A binder for this site on a bacterial CRM domain-containing protein faces a mixed chemical problem. Leucines and a tyrosine lie among histidines, lysines and loop backbone, so the binder must cover oily surface without leaving nearby polar groups buried and unpaired.

Target sequence: MKQLKGSERTYLRGLAHHLKPVVIVGEQGITDKLIQATNEALDLHELIKVKFNSFKEQKKALAQEIEERTQSEMVGMIGHIAMFYRQQPDPKKRSIQLPKRSQEEAA

Starting nanobody sequence: QVQLQESGGGLVQPGGSLRLSCAASGFTVGDYIMSWVRQAPGEGREWVSTIQPKSGTTYYADSVEGRFTIARDNVKNTLYLLMDSLKSDDTAVYYCARPNIVGGLLGPPYWGQGTQVTVSS

The two are predicted to dock like this:
């Protein structure tokens, strides 16, 4: 539905560089508890790092599943760490402000 | 304590130029990610530009790239936004911001009080 522009992704990756991972995908992969923890972290922080301790060959597929199940967007992956963004719907609670999107880019 | 104070706003005609300043205290501006964010009446806040610590790598929103320049002066501990080729869509209150990172997590940023920029004929 909504996709970040290249400049937005570059900005978010630069900001994320200074963050630590707060969600870890372990041997059990993507569980309901992992998705719940990821949703909570995104609600509070909007931009988070997720570390993959296992599944090195499968990281892209696991990251795509996280995007789909949390309705977030991966903005980059470096090594075993992926960075996810989801805007807080309440403007008063947002930590990150992005450029406003035109109606032509919705859909 | 962290404090940010913007200045340099005003009324300008389309095509005009302004330089905004953000005086920082309680921290060294060159050691932190620093951003400019703007808010037009009745709208949400919109990211404008960011400068990274140390390296000084800069980022710009598509709507301002090529027209705006973010810069800093570590001696005066001041962040700048040089604004050229101003358009009516640039009318907004401009805020200087420092992201707040605690324990490796992003929280609400530190903000200045804002400075008004109005672009009208």
């Amino acid at each position: 539905m909504k996709q970040l522009k290249g400049s937005e992704r570059t900005y978010l990756r630069g900001l994320a560089h200074h963050l630590k991972p707060v969600v870890i995908v372990g041997e059990q992969g993507i569980t309901d508890k992992l998705i719940q923890a990821t949703n909570e972290a995104l609600d509070l922080h909007e931009l988070i790092k997720v570390k993959f301790n296992s599944f090195k060959e499968q990281k892209k597929a696991l990251a795509q599943e996280i995007e789909e199940r949390t309705q977030s967007e991966m903005v980059g992956m470096i090594g075993h760490i992926a960075m996810f963004y989801r805007q807080q719907p309440d403007p008063k609670k947002r930590s990150i402000q992005l450029p406003k999107r035109s109606q032509e880019e919705a859909a | 304590q962290v404090q940010l104070q913007e200045s340099g706003g005003g009324l300008v005609q389309p095509g005009g130029s302004l330089r905004l300043s953000c005086a920082a205290s309680g921290f060294t501006v060159g050691d932190y990610i620093m951003s400019w964010v703007r808010q037009a009446p009745g709208e949400g806040r919109e990211w404008v530009s960011t400068i990274q610590p140390k390296s000084g790598t800069t980022y710009y929103a598509d709507s301002v790239e090529g027209r705006f320049t973010i810069a800093r002066d570590n001696v005066k501990n001041t962040l700048y936004l040089l604004m050229d080729s101003l358009k009516s869509d640039d009318t907004a209150v401009y805020y200087c911001a420092r992201p707040n990172i605690v324990g490796g997590l992003l929280g609400p940023p530190y903000w200045g009080q804002g400075t008004q920029v109005t672009v009208s004929s």

All structures and binding outcomes here are computed predictions, not laboratory measurements. Numbering runs sequentially along each chain and follows no antibody scheme.

At the start, the binder's CDR1 and CDR2 loops face the target helix carrying Y11, G14, L15 and H18. CDR3 reaches target K20, H45 and S95, and the framework meets target Q97 through K100. Every mutation is made in the binder, and each design is built on and compared with the incumbent, the best design so far.

Q: What do G30->S and Q52->G do together?

A: The design ranks worse. Binder position 30 in CDR1 has no lasting contact with either side chain. In CDR2, Q52 hydrogen-bonds to target H18 and the backbone of target G14, and glycine does neither. Binder I33 and P53 also lose their packing on that histidine. A loosened hold on the helix is the likely cost, though the two mutations are not separated.

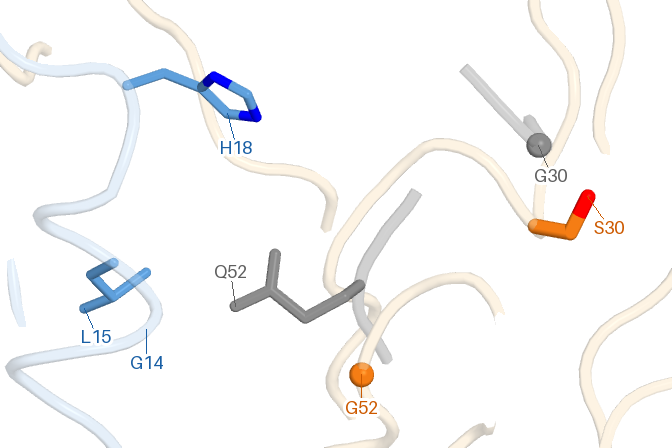
Q52->G and G30->S with target G14, L15 and H18, showing old side chains in gray, new ones in orange and target residues in blue. These views use one predicted model apiece and draw its polar contacts as dashes; a bond that most other predictions lack is treated as absent in the text.

Q: How does I33->L fare with L105->I?

A: Predicted affinity is far lower. I33 in CDR1 rests on target L15 and H18, and L105 in CDR3 on target V22 and H45, but the mutant cannot be placed reliably. Both swaps keep size and hydrophobicity while moving a branch point, which suggests that shape matters at one or both sites.

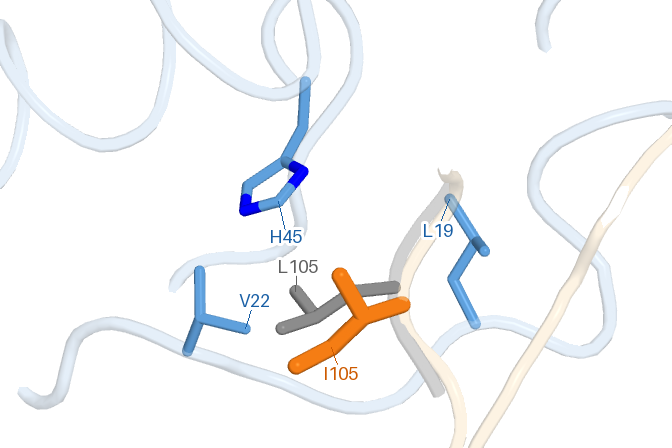
L105->I beside target L19, V22 and H45.

Q: What follows from T50->I and L106->V?

A: This design ranks far worse, and its binding mode is uncertain. In the incumbent, T50 in CDR2 lies against target Y11, while L106 in CDR3 packs against target L15, S95 and I96. Isoleucine removes a hydroxyl and adds bulk, and valine shortens a hydrophobic reach. Either could be responsible.

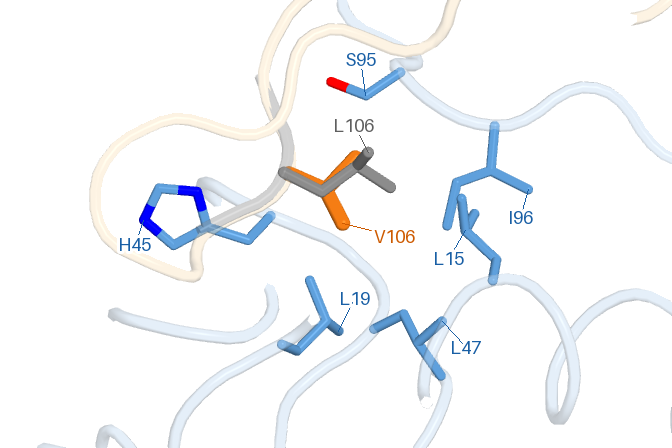
L106->V among target L15, L19, H45, L47, S95 and I96.

Q: What does P53->L do on its own?

A: Predicted affinity decreases sharply. Binder P53 sits against target H18, and with leucine no dependable complex emerges. Proline's rigid ring may help shape CDR2, or a branched, oily side chain may suit this spot poorly. The contacts do not decide between these readings.

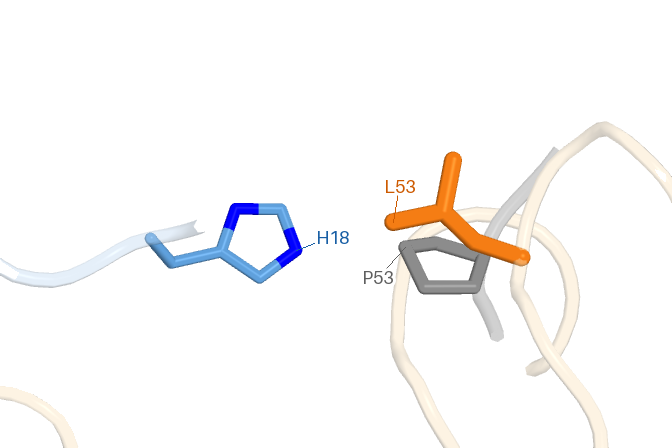
P53->L next to target H18.

Q: How does CDR3 respond to G104->E and P108->H?

A: The pair ranks far worse and gives no trustworthy pose. Binder G104 makes a backbone-to-backbone hydrogen bond with target K20, whereas binder P108 only grazes target S95. Glycine permits unusual backbone angles and proline restricts them, so either replacement might reshape the loop.

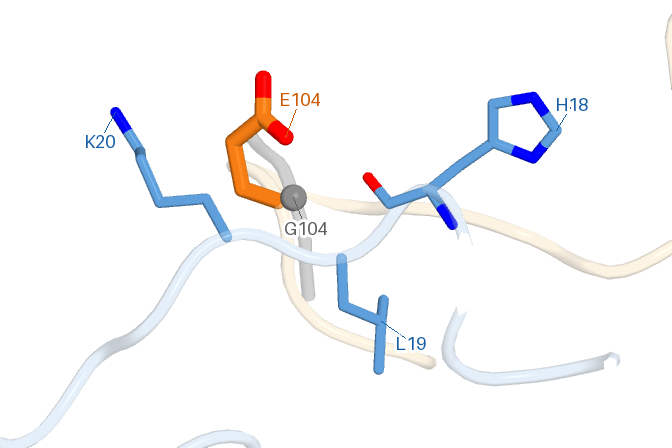
G104->E near target H18, L19 and K20.

Q: What happens with I33->N alone?

A: Predicted affinity is lower. Isoleucine covers target L15 and H18, but the polar asparagine merely brushes target G14 and L15. Next door, binder Q52 loses its hydrogen bonds to the helix and binder P53 leaves target H18. Hydrophobic packing at this CDR1 position appears to steady CDR2 as well.

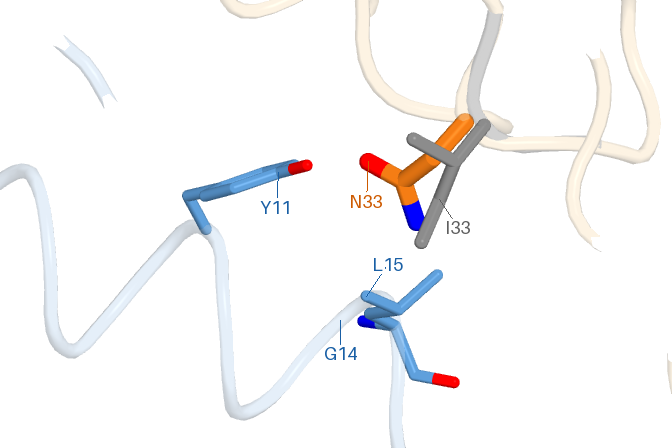
I33->N with target Y11, G14 and L15, the old binder overlaid on the new pose.

Q: What comes of P53->Q and Y59->P in CDR2?

A: Predicted affinity increases, and this design becomes the incumbent. Binder Q53 hydrogen-bonds to target H18, where proline only packed. Binder P59 keeps the tyrosine's contacts with target T10 and Y11 and trades target G14 for S7. Framework W47 gains target S7 and E8, although binder Q52 loses its original hydrogen bonds. CDR2 seems to resettle along the helix, and neither mutation can be credited alone.

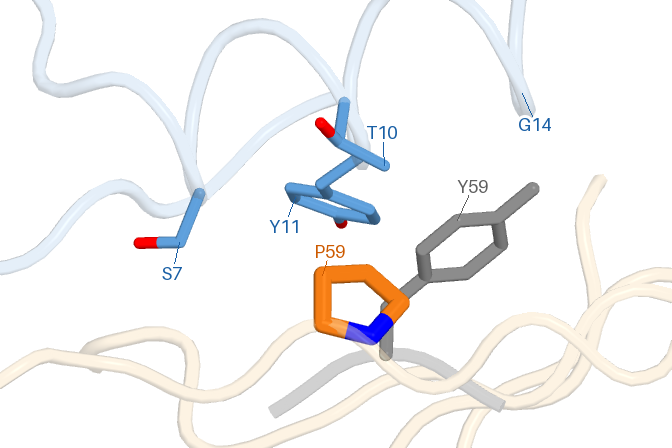
Y59->P alongside target S7, T10, Y11 and G14.

Q: What is the effect of G107->R?

A: It ranks better and is carried forward. This CDR3 position hydrogen-bonds to target S95 through its backbone both before and after, and binder L106 loses a contact with target L19, so the contacts do not explain the gain. One possibility is that replacing glycine makes the loop less floppy.

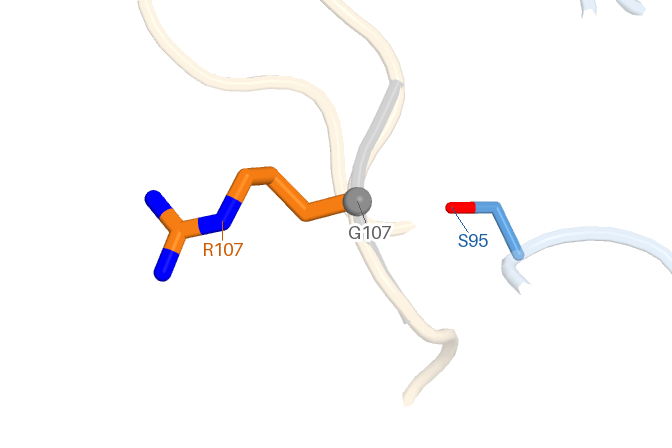
G107->R beside target S95.

Q: How does L106->H compare with the incumbent?

A: Its predicted affinity is much lower, with no well-defined bound arrangement. Binder L106 nestles against target L15, S95 and I96 while its backbone bonds to target H45. A flat, polar imidazole is probably a poor substitute for leucine in these largely hydrophobic surroundings.

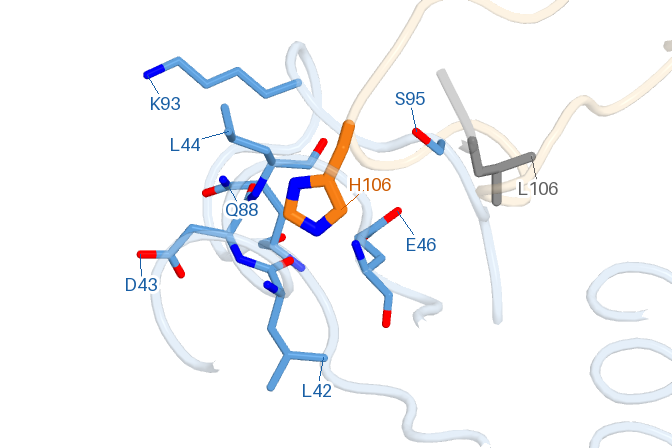
L106->H overlaid on the earlier design's pose, with target residues including L44, E46, K93 and S95.

Q: What if Q52->L is paired with the reversion P59->Y?

A: The result ranks far worse. Binder Q52, which now bonds to the backbone of target T10, gives way to a leucine that hardly reaches target G14. The restored tyrosine keeps target T10 but lacks proline's contacts with target S7 and Y11. Binder W47 and Y60 also let go of that serine, suggesting a poorer fit at this end of the helix.

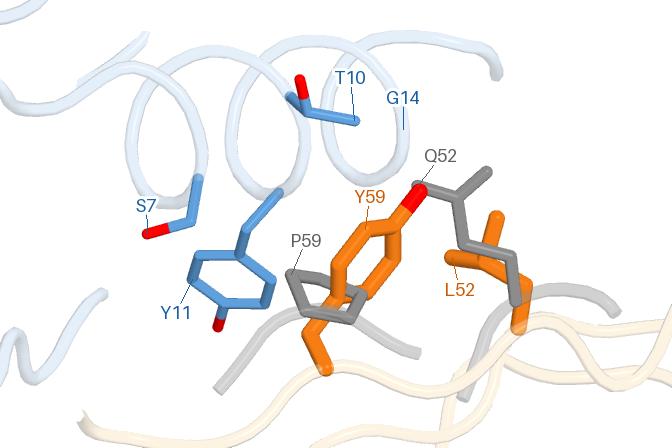
P59->Y and Q52->L with target S7, T10, Y11 and G14.

Q: What if Q52->L is paired with P99->F?

A: Predicted affinity is higher, and both mutations join the incumbent. Binder L52 gives up the bond to target T10 and lies against target G14 and H18, where glycine's lack of a side chain plausibly leaves room. In CDR3, F99 meets target L15 as proline did, with a larger hydrophobic face to offer. Binder I33 regains target H18, and framework E43 forms a salt bridge with target K100. The credit cannot be divided, but L52 is evidently acceptable in this setting.

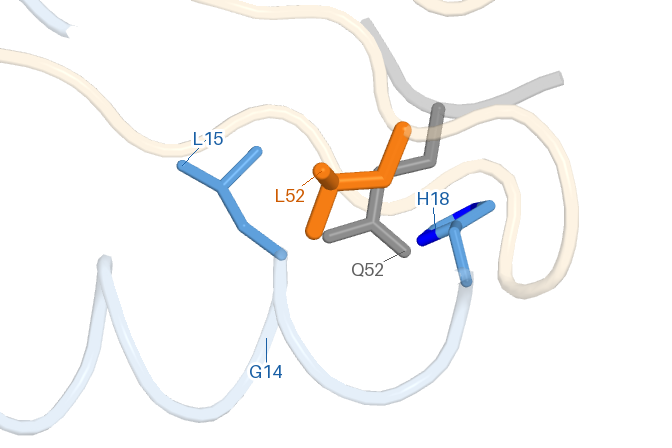
Q52->L with target G14, L15 and H18, the old binder overlaid on the new pose.

Q: Where do L52->I and R107->L leave the design?

A: It ranks about the same, so the incumbent stays. Binder I52 only skims target H18, giving up leucine's fuller packing, while binder L107 retains the backbone bond to target S95. Unless the two effects cancel, arginine's charge does not seem essential.

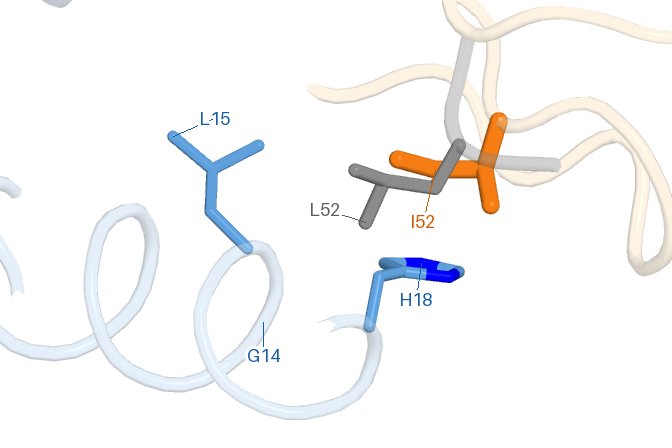
L52->I facing target G14, L15 and H18.

Q: What results from Q53->L and P108->W?

A: Predicted affinity decreases greatly. Binder L53 packs against target H18, which glutamine by now scarcely touches, and binder W108 adds target K92 to proline's contacts with target K93 and R94. However, binder W47 and T50 lose the hydrogen bonds they make to target Y11 in the incumbent. Extra local packing may come at the price of alignment elsewhere.

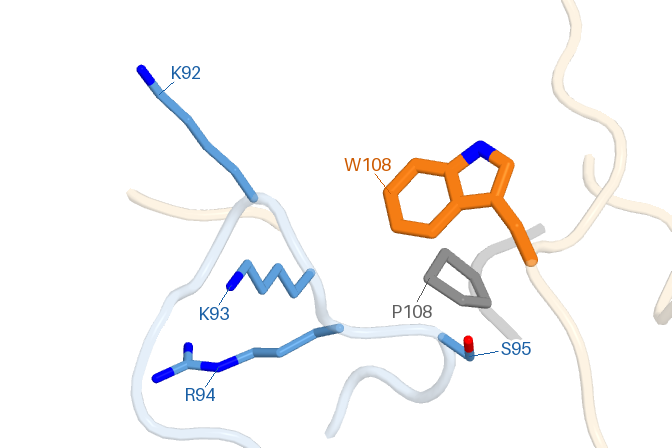
P108->W against target K92, K93, R94 and S95.

Q: How do K54->E and P108->L fare?

A: Together they rank far worse. K54 in CDR2 bonds to the backbone of target H17 and both packs against and bonds to target H18, whereas glutamate holds no stable contact. Binder L108 keeps target K93, loses target R94 and adds a backbone bond to target S95. The hydrogen bonds to target Y11 vanish again, as does binder L52's packing on target H18. Either mutation could be unseating the binder from the helix.

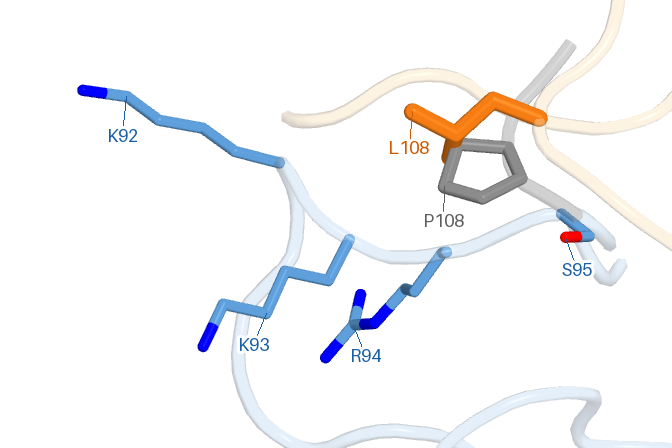
P108->L near target K92, K93, R94 and S95.

Q: What happens when Q53->P and R107->G restore two starting residues?

A: Predicted affinity is far lower. Locally little seems amiss, since binder P53 rests on target H18 and binder G107 keeps the backbone bond to target S95. Yet binder W47 and T50 stop bonding to target Y11, and binder L52 leaves target H18. The outcome agrees with the earlier gain from replacing G107, though proline may contribute too.

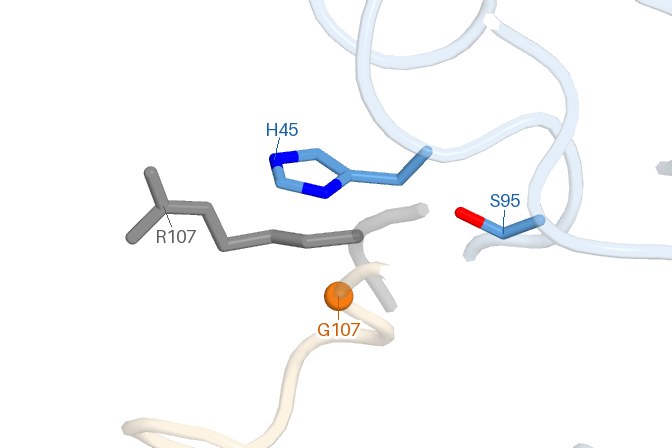
R107->G with target H45 and S95.

Q: What does L52->M do by itself?

A: Predicted affinity is essentially unchanged, and the incumbent keeps leucine. The longer, flexible methionine touches target Y11 and L15 in addition to G14 and H18. This position appears to accept several hydrophobic shapes, and wider contact brings no clear advantage.

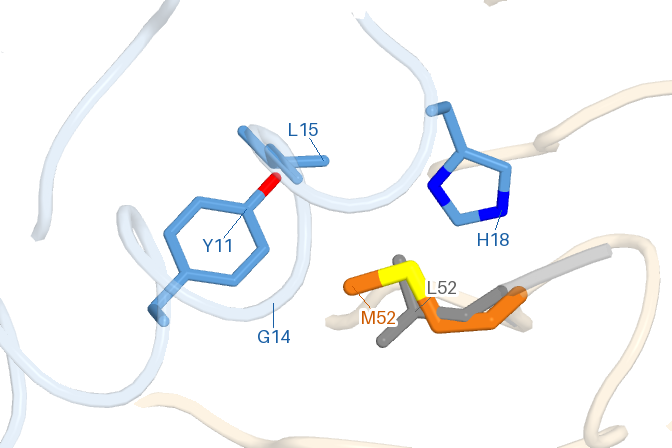
L52->M among target Y11, G14, L15 and H18.

Q: How does L106->T perform with R107->K?

A: The design ranks worse. Binder L106 now packs against target L19, L47 and I96. Threonine keeps only L19 of these, while adding hydrogen bonds to target S95 and the backbone of target H45. Binder K107 preserves the charge and the backbone bond to target S95, but the bonds to target Y11 are lost. The new polar contacts probably fail to repay the missing hydrophobic packing, although lysine's share is not isolated.

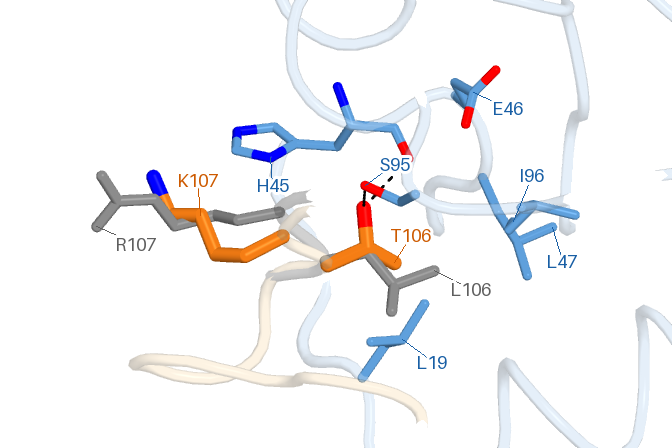
L106->T and R107->K with target L19, H45, L47, S95 and I96.

Q: What do I33->Y and P108->E bring?

A: Predicted affinity decreases steeply, and no convincing pose is found. Tyrosine may be too large for the place binder I33 occupies against target L15 and H18. Glutamate might seem suited to target K93 and R94, but it removes the proline that packs there. Either change could account for the drop.

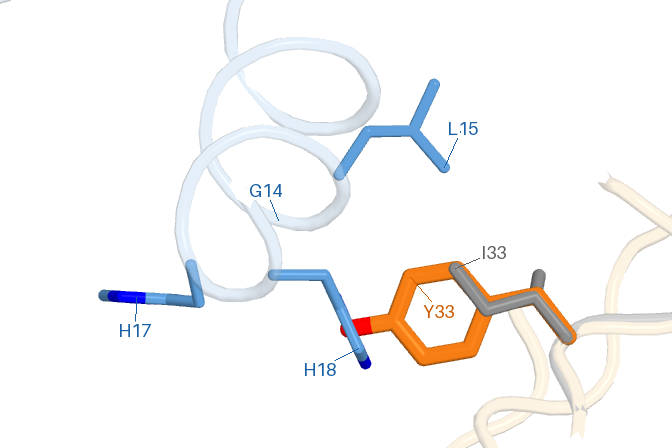
I33->Y overlaid on the earlier design's pose, with target G14, L15, H17 and H18.

The best design overall carries Q52->L, P53->Q, Y59->P, P99->F and G107->R. It ranks far better than the starting nanobody, and its interface is predicted with confidence.

Final sequence: QVQLQESGGGLVQPGGSLRLSCAASGFTVGDYIMSWVRQAPGEGREWVSTILQKSGTTPYADSVEGRFTIARDNVKNTLYLLMDSLKSDDTAVYYCARFNIVGGLLRPPYWGQGTQVTVSS

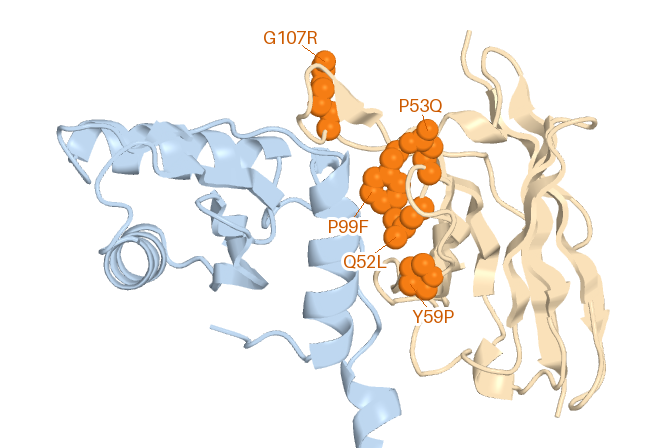
The final complex, with the target in pale blue, the binder in pale orange and side chains that differ from the start as orange spheres.

Along the target helix, the predictions favor fitted hydrophobic side chains flanked by hydrogen bonds. That means isoleucine at binder position 33 and leucine or methionine at 52, with binder W47 and T50 bonding to target Y11 and binder K54 engaging target H17 and H18. Binder Q53, P59 and F99 belong to the preferred combination, though each arrives with another mutation.

In CDR3, they favor leucine at 106 against target L19, L47 and I96, backbone hydrogen bonds from binder positions 104, 106 and 107, and arginine over glycine at 107. Binder G104, L105 and P108 seem worth keeping, on the evidence of paired mutations only. In the framework, acidic E43 and D62 complement target K100 and K5.

The predictions disfavor polar replacements at binder positions 33 and 106, leucine at 53, and changes that add local contact while giving up the hydrogen bonds to target Y11.